Engineer: This site on bacterial phosphinothricin acetyltransferase mixes exposed hydrophobic side chains with amides and charges, so a binder must cover greasy patches without stranding polar groups.

The target sequence is: MLIKKLLPEHWESVKKIYELGIATGLATFETQVPDWNNWDEKHLPFGRLVCIIDERVAGWVAISSVSSRDVYKGIAEISIYIHPSFKGLGIGFVLLNNVISESEENGIWTLQAGIFEENKSSYRLHEKAGFRKVGYRENLGQVNNQWHNIILFERRSKLVGFNLI

The starting nanobody is: QVQLQESGGGLVQAGGSLRLSCAVSGITRIIRLLYWYRQAPGKQRELVAIIELEGGAEYADSAKGRFTISRDNTKNTVYLQMDNLKPEDTAVYYCNANRLLTEYWGQGTQVTVSS

In silico complex, binder last:
């Protein structure tokens, strides 16, 4: 498996994987995939990666700012999606660990993820990658007329954000 | 330049055990992910196990319950403990790393499991 920067040439594959994730009803409150320009604007220009297996995009990860306040500039939220045909190959683990590295190289000191309670595979993935459960948010929102509880995960970098002198 | 060197391969009877080692050299920064792959004759190279910097690991289905990946960050070495070996585990085993989106491969070590 090969990890590459997510580029516009990958968009059709990224869009399809995102659509499949939305269709599960377990991954996101989004109901439609945005166009490339809207997606590109909402995500940071670093920490956007694809996994390639046999010349096919098997999954993607990207990060976005959580606040416009400068004091929180080092905090980002993760979106990660794996194509169903490639599940069980450790792709999520590889993508998540790669985005952790790239985020740290670009000054991110905290990564966050909001995970539907029903999404047990995502829960286990984030735990294994060293995320800590920091909250449980009751019926935070709804999609397809179903309210969802959200488990909030966070990983504080041990390498970035320690300039205390 | 990053270099990987595998060792510990050999001939073993079915049901036996082997421990593979991979020494990583030429690094100036920590490598978060280290991998073991294997390639049997006439087959595609396949993932066996992955280990991240703090010891979190993933395994292929064929390796679960029999193989254990570990790392010693002070020695820059990754290990693969292989227990209850089967003839189908016969392959060249490769150590792999990815750094700055560049892949690094060892030369491989042969594991042969006889019935």
């Amino acid at each position: 498996m090969l990890i590459k920067k997510l580029l516009p040439e990958h968009w059709e594959s990224v869009k399809k994987i995102y659509e499949l994730g939305i269709a599960t009803g377990l991954a996101t409150f989004e109901t439609q995939v945005p166009d490339w320009n809207n997606w590109d604007e909402k995500h940071l220009p670093f920490g956007r990666l694809v996994c390639i297996i046999d010349e096919r995009v098997a999954g993607w990860v990207a990060i976005s700012s959580v606040s416009s306040r400068d004091v929180y500039k080092g905090i980002a939220e993760i979106s990660i999606y794996i194509h169903p045909s490639f599940k069980g190959l450790g792709i999520g683990f590889v993508l998540l660990n790669n985005v952790i590295s790239e985020s740290e190289e670009n000054g991110i000191w905290t990564l966050q993820a909001g995970i539907f309670e029903e999404n047990k595979s995502s829960y286990r993935l984030h735990e294994k990658a060293g995320f800590r459960k920091v909250g449980y948010r009751e019926n935070l929102g709804q999609v397809n007329n179903q309210w969802h509880n959200i488990i909030l995960f966070e990983r504080r970098s041990k390498l970035v954000g320690f300039n205390l002198i | 330049q990053v270099q990987l060197q595998e060792s510990g391969g050999g001939l073993v009877q079915a049901g036996g055990s082997l421990r593979l080692s991979c020494a990583v050299s030429g690094i100036t920064r920590i490598i978060r992910l280290l991998y073991w792959y294997r390639q049997a004759p006439g087959k595609q190279r396949e993932l066996v196990a992955i280990i991240e910097l703090e010891g979190g690991a993933e395994y292929a289905d064929s390796a679960k319950g029999r193989f254990t990946i570990s790392r010693d960050n002070t020695k820059n070495t990754v290990y693969l403990q292989m227990d209850n070996l089967k003839p189908e585990d016969t392959a060249v085993y490769y150590c792999n790393a990815n750094r700055l989106l560049t892949e690094y491969w060892g030369q491989g070590t042969q594991v042969t499991v006889s019935s």

Analyst: The structures are models, so every binding effect is a prediction rather than a measurement. The binder starts against the target helix carrying Phe93, Val94 and Asn97, with its CDR3 loop reaching target Ile3 and Lys4.

Engineer: Binder Ala57 grazes target Phe93 and Lys128. How does alanine 57 to threonine affect recognition?

Analyst: Predicted recognition is essentially the same. Threonine stays equally peripheral, and the baseline, our best design so far, keeps alanine.

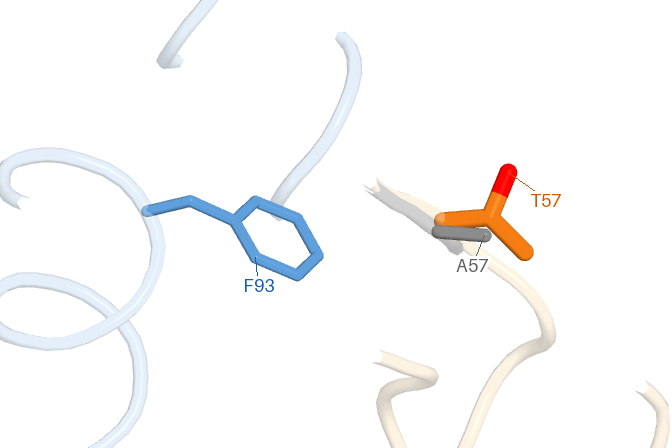
Alanine 57 to threonine beside target Phe93, with the old side chain gray, the new orange and target residues blue. Each close-up shows one of several predicted models, with close polar atoms joined by dashes; the description keeps to bonds found in a majority of the models.

Engineer: Binder Glu54 forms a salt bridge with target Lys158. How does glutamate 54 to aspartate change affinity?

Analyst: It lowers predicted affinity sharply, leaving no reliable pose. The charge is unchanged, so the shorter reach may be responsible.

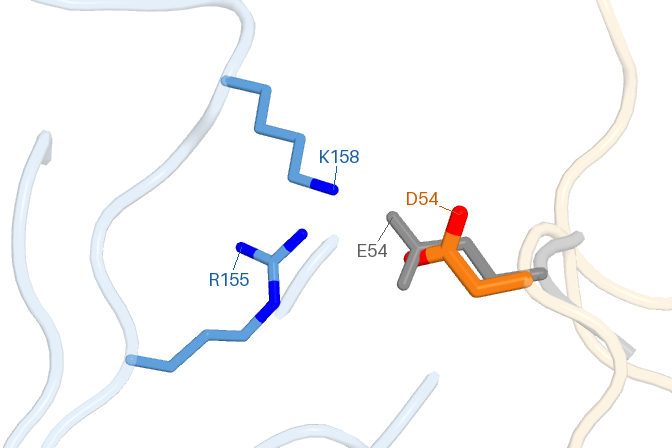
Glutamate 54 to aspartate, with target Arg155 and Lys158.

Engineer: Binder Arg32 contacts target Asn97, Ile100, Ser101 and Glu104. Binder Leu33 meets target Val94 and Asn97, and binder Tyr35 also meets Val94. Would arginine 32 to histidine, leucine 33 to glycine and tyrosine 35 to tryptophan loosen the grip?

Analyst: Yes, the modelled grip loosens greatly. The candidate cannot be placed reliably, and no single substitution can be blamed.

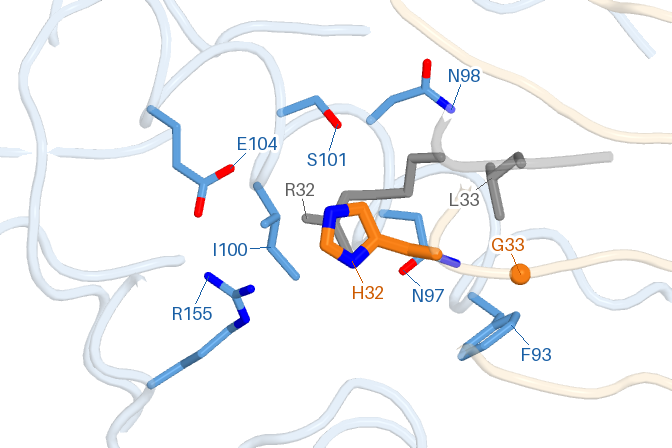
Arginine 32 to histidine and leucine 33 to glycine, near target Asn97, Ile100, Ser101 and Glu104.

Engineer: Binder Leu101 rests against target Ile3 and Lys4. How would you classify leucine 101 to isoleucine, with leucine 33 to isoleucine and tyrosine 35 to lysine over target Val94?

Analyst: Strongly detrimental in the prediction, with no dependable pose. Altered branching or a charge beside valine could each disturb packing.

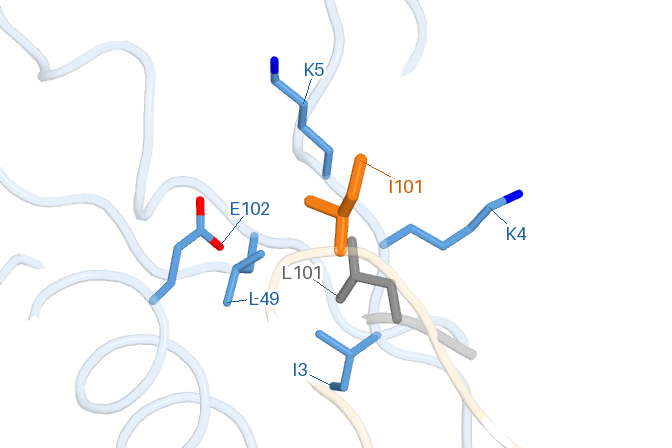
Leucine 101 to isoleucine, with target Ile3, Lys4, Lys5 and Leu49.

Engineer: Binder Gly56 skims target Phe93 and Lys128. Does glycine 56 to serine, with leucine 33 to valine over target Val94, gain or lose affinity?

Analyst: It loses much of its predicted affinity, and its placement is uncertain. Valine may fit the helix poorly, though serine could contribute.

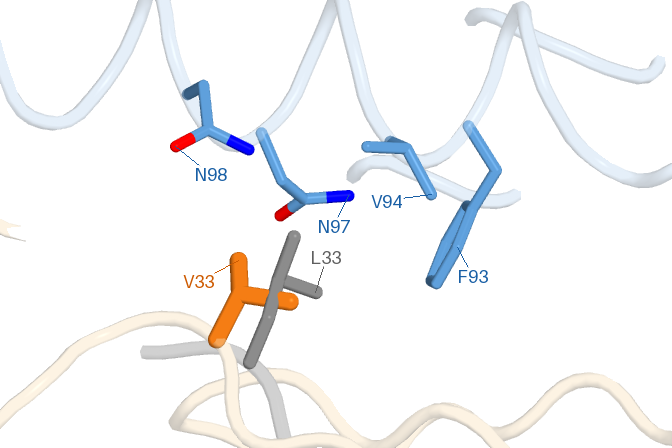
Leucine 33 to valine, with target Phe93, Val94, Asn97 and Asn98.

Engineer: Binder Ile50 leans on target Phe93, while binder Asn98 brushes target Ile3, which binder Leu101 also contacts. Does binding rise after isoleucine 50 to tryptophan, asparagine 98 to phenylalanine and leucine 101 to phenylalanine?

Analyst: No, computed binding falls steeply, and no trustworthy pose emerges. Three larger aromatics together may overcrowd the interface.

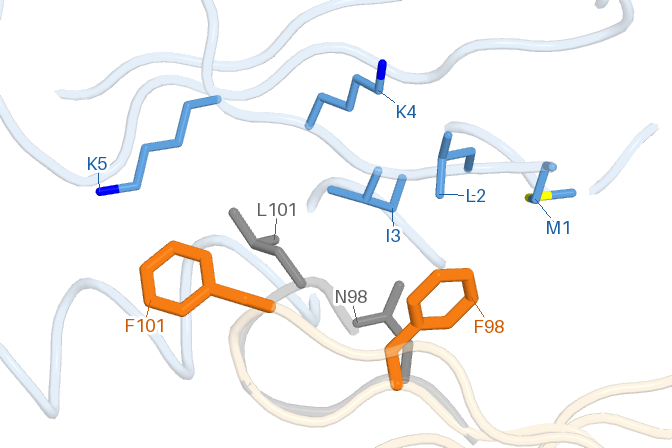
Leucine 101 and asparagine 98 to phenylalanine, overlaid on the earlier pose beside target Met1 through Lys5.

Engineer: Binder Arg99 has no steady partner, and binder Gly56 only skims the target. What do glycine 56 to valine and arginine 99 to histidine do to recognition?

Analyst: Predicted recognition improves, and both enter the baseline. Val56 packs against target Phe93 and Lys128, and the binder's Ala57 backbone hydrogen-bonds to that lysine. His99 finds no steady partner, so added packing is a plausible cause, though neither substitution is isolated.

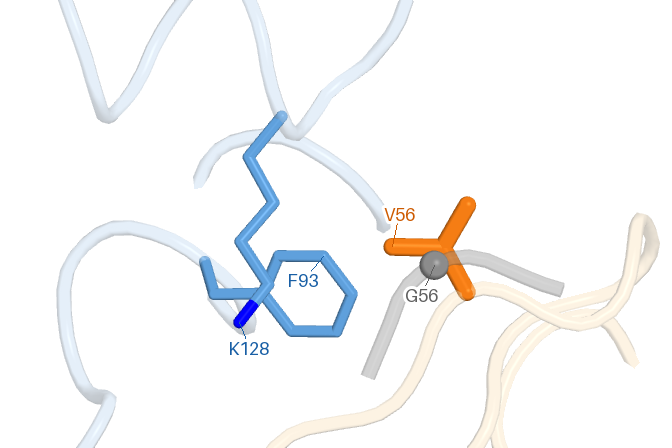
Glycine 56 to valine, with target Phe93 and Lys128.

Engineer: Binder Asn98 lightly touches target Ile3. How does asparagine 98 to aspartate change affinity?

Analyst: It probably lowers it, by the prediction. Aspartate only brushes target Ile3 and Asn98, perhaps leaving its charge partly buried and unpaired.

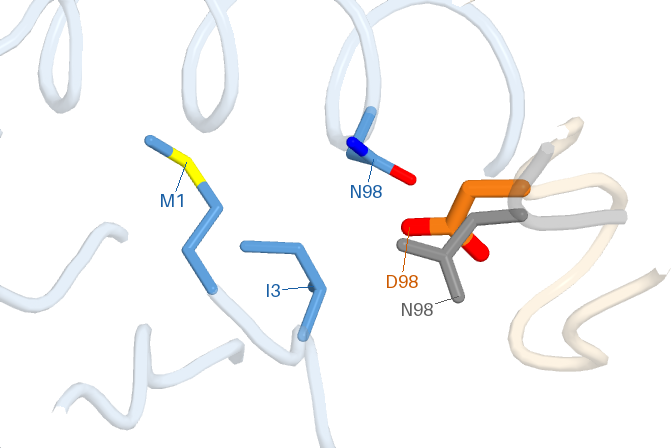
Binder asparagine 98 to aspartate, with target Met1, Ile3 and Asn98.

Engineer: Binder Glu52 lies against target Phe93 and Asn97. Would glutamate 52 to asparagine lose grip?

Analyst: No, the modelled grip tightens greatly, making this the baseline. Asn52 keeps the ring contact and hydrogen-bonds to target Asn97. A neutral amide probably costs less to bury than a carboxylate. Binder Arg32 trades its bonds to target Ser101 and Glu104 for one to Asn97, and binder Glu54 pairs with target Arg155.

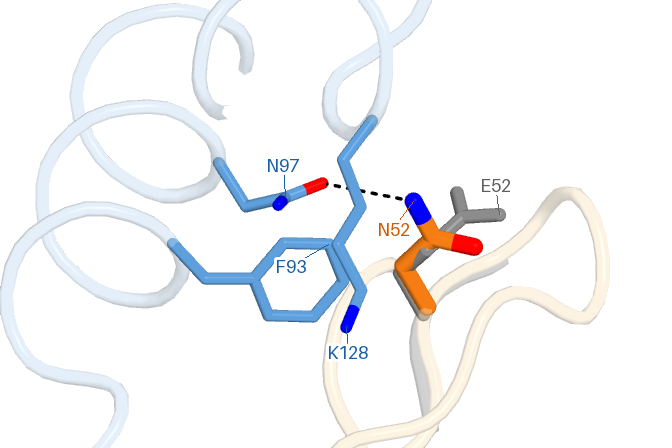
Glutamate 52 to asparagine, with target Phe93, Asn97 and Lys128.

Engineer: Binder Leu101 now covers target Ile3, Lys4, Lys5 and Leu49. Is leucine 101 to isoleucine, with asparagine 52 to serine at that new hydrogen bond, enhancing, neutral or detrimental?

Analyst: Detrimental, as predicted binding goes. Ser52 loses the bond to target Asn97, and Ile101 retains only target Lys4. Either loss could matter.

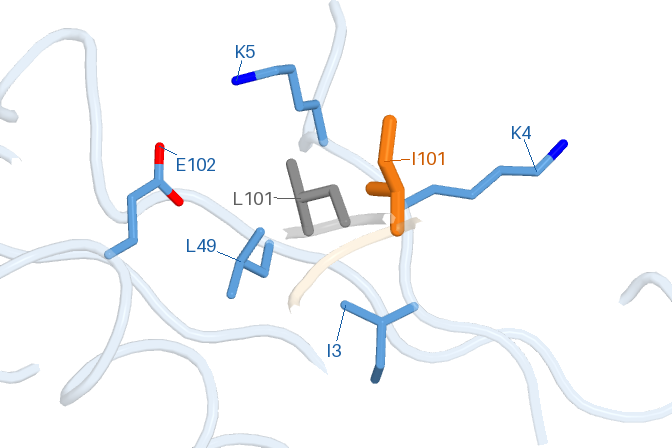
Leucine 101 to isoleucine, with target Ile3, Lys4, Lys5 and Leu49.

Engineer: Binder Tyr35 now just grazes target Val94 and Asn98. Does tyrosine 35 to arginine gain or lose affinity?

Analyst: It loses heavily in predicted affinity. Arginine grazes those residues and target Met1, while binder Tyr37 and Ala57 lose their hydrogen bonds to the target. Tyrosine may help shape the binding surface despite little direct contact.

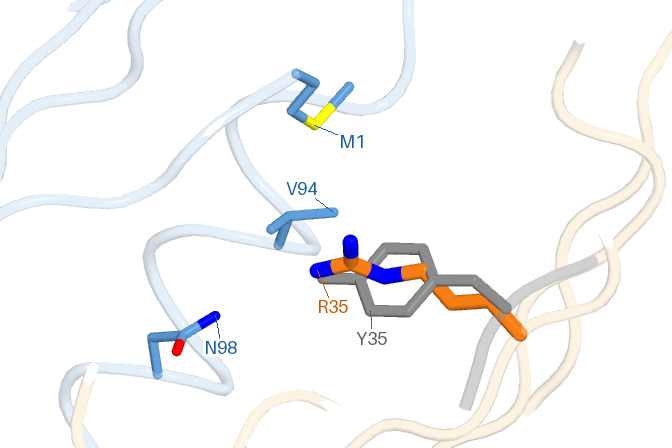
Tyrosine 35 to arginine, with target Met1, Val94 and Asn98.

Engineer: Binder Glu54 pairs with target Arg155, and binder Leu100 meets target Ser101 and Glu105. Does binding rise after glutamate 54 to glycine and leucine 100 to valine?

Analyst: No, it is expected to fall. Val100 contacts target Leu49 and Glu102, and its backbone bonds to target Asn98, but losing the salt bridge may outweigh that.

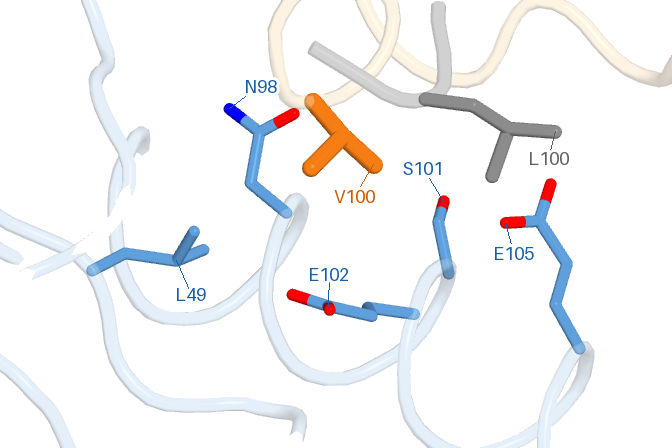
Leucine 100 to valine, with target Leu49, Asn98, Ser101, Glu102 and Glu105.

Engineer: Binder Asn98 brushes target Ile3 and Asn98, binder Glu103 brushes target Met1 and Leu2, and binder Leu101 covers its strand patch. How is recognition affected by asparagine 98 to glutamine, leucine 101 to phenylalanine and glutamate 103 to glutamine?

Analyst: Modelled recognition improves, and all three join the baseline. Gln98 makes only light contacts, Phe101 covers the same patch, and Gln103 hydrogen-bonds to the target's Met1 backbone. Binder His99 and the Leu100 backbone gain bonds to target Glu105 and Asn98, respectively. These bonds may explain the gain, but credit belongs to the set.

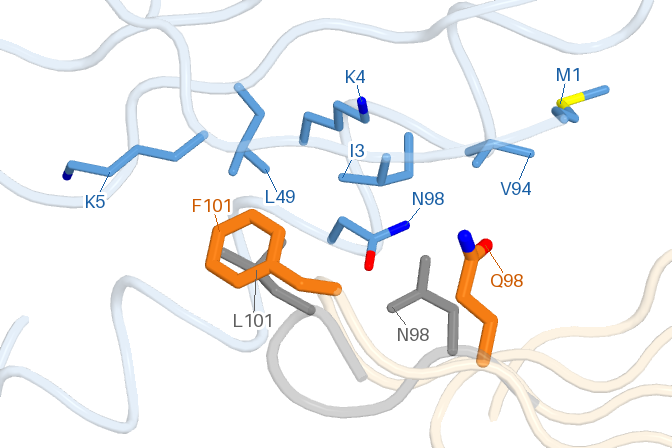
Leucine 101 to phenylalanine and asparagine 98 to glutamine, near target Met1, Ile3, Lys4, Lys5 and Leu49.

Engineer: Binder Leu33 still sits on target Val94 and Asn97. How would you classify leucine 33 to isoleucine alone?

Analyst: Detrimental in the prediction. Isoleucine keeps both partners, but binder His99 and Leu100 lose those new bonds. Branching nearer the backbone may shift how the binder sits.

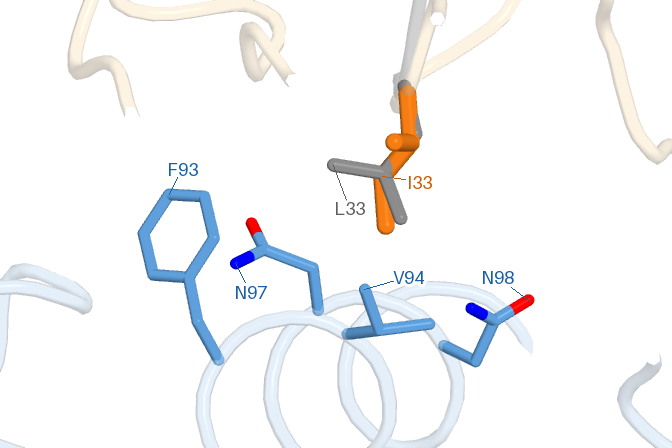
Leucine 33 to isoleucine, with target Phe93, Val94, Asn97 and Asn98.

Engineer: Binder Ile50 presses against target Phe93. Would isoleucine 50 to serine lose grip?

Analyst: Yes, the computed grip loosens greatly. Serine scarcely reaches the ring, suggesting that hydrophobic cover matters here.

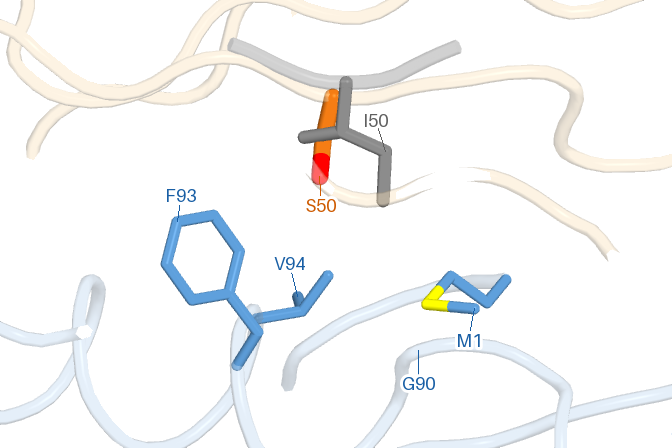
Isoleucine 50 to serine, with target Met1, Gly90, Phe93 and Val94.

Engineer: Binder Arg29 pairs with target Glu105, binder Tyr35 grazes target Val94, and binder Leu100 contacts target Asn98 and Glu102. Do arginine 29 to lysine, tyrosine 35 to valine and leucine 100 to phenylalanine gain or lose affinity?

Analyst: The candidate loses predicted affinity. Lys29 keeps the salt bridge, Val35 has no steady contact, and Phe100 meets target Ser101, Glu102 and Glu105 without the backbone bond to target Asn98. Binder Arg32 also loses its bond to target Asn97, so several causes are possible.

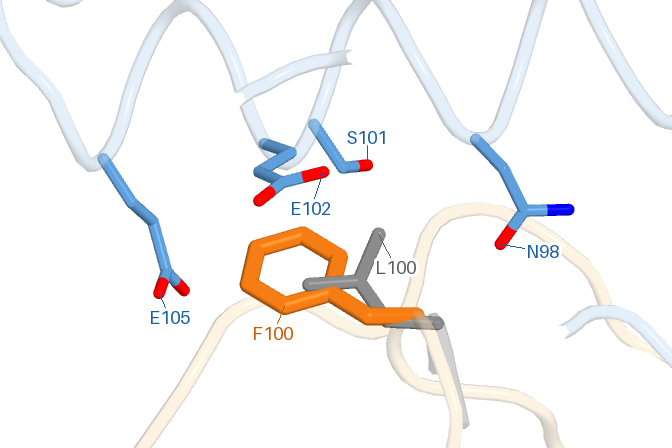
Leucine 100 to phenylalanine, with target Asn98, Ser101, Glu102 and Glu105.

Engineer: Which design is best overall?

Analyst: The baseline carrying Asn52, Val56, Gln98, His99, Phe101 and Gln103. It is predicted to bind far better than the start, with a confidently modelled interface.

Its sequence is: QVQLQESGGGLVQAGGSLRLSCAVSGITRIIRLLYWYRQAPGKQRELVAIINLEGVAEYADSAKGRFTISRDNTKNTVYLQMDNLKPEDTAVYYCNAQHLFTQYWGQGTQVTVSS

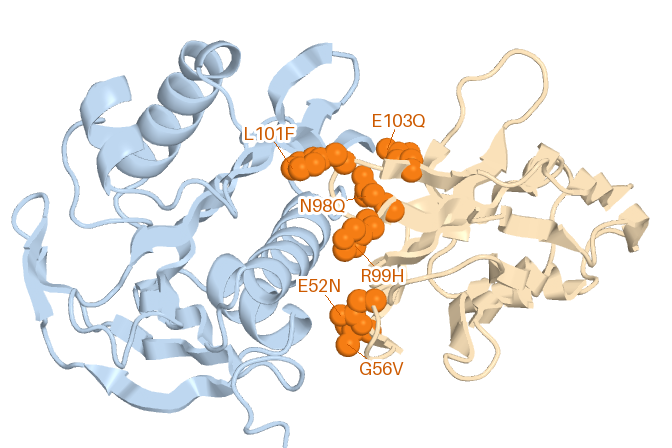
The final complex, with the target pale blue, the binder pale orange and side chains that differ from the start as orange spheres.

Engineer: What does this target want from a binder?

Analyst: The predictions favor hydrophobic cover of target Phe93 by binder Ile50 and Val56, leucine at binder position 33 over target Val94, and a neutral amide at 52 bonding to target Asn97 alongside binder Arg32. Around that core, they favor long charged side chains, with binder Arg29, Glu54 and Glu58 pairing with target Glu105, Arg155 and Lys128, respectively. On the target's strands, they favor broad packing from binder Phe101 and a hydrogen bond from binder Gln103, though these arrive together with Gln98.

In the binder, they disfavor shortening Glu54, beta branching at 33, a small polar residue at 50, acids at 52 or 98, and arginine in place of Tyr35.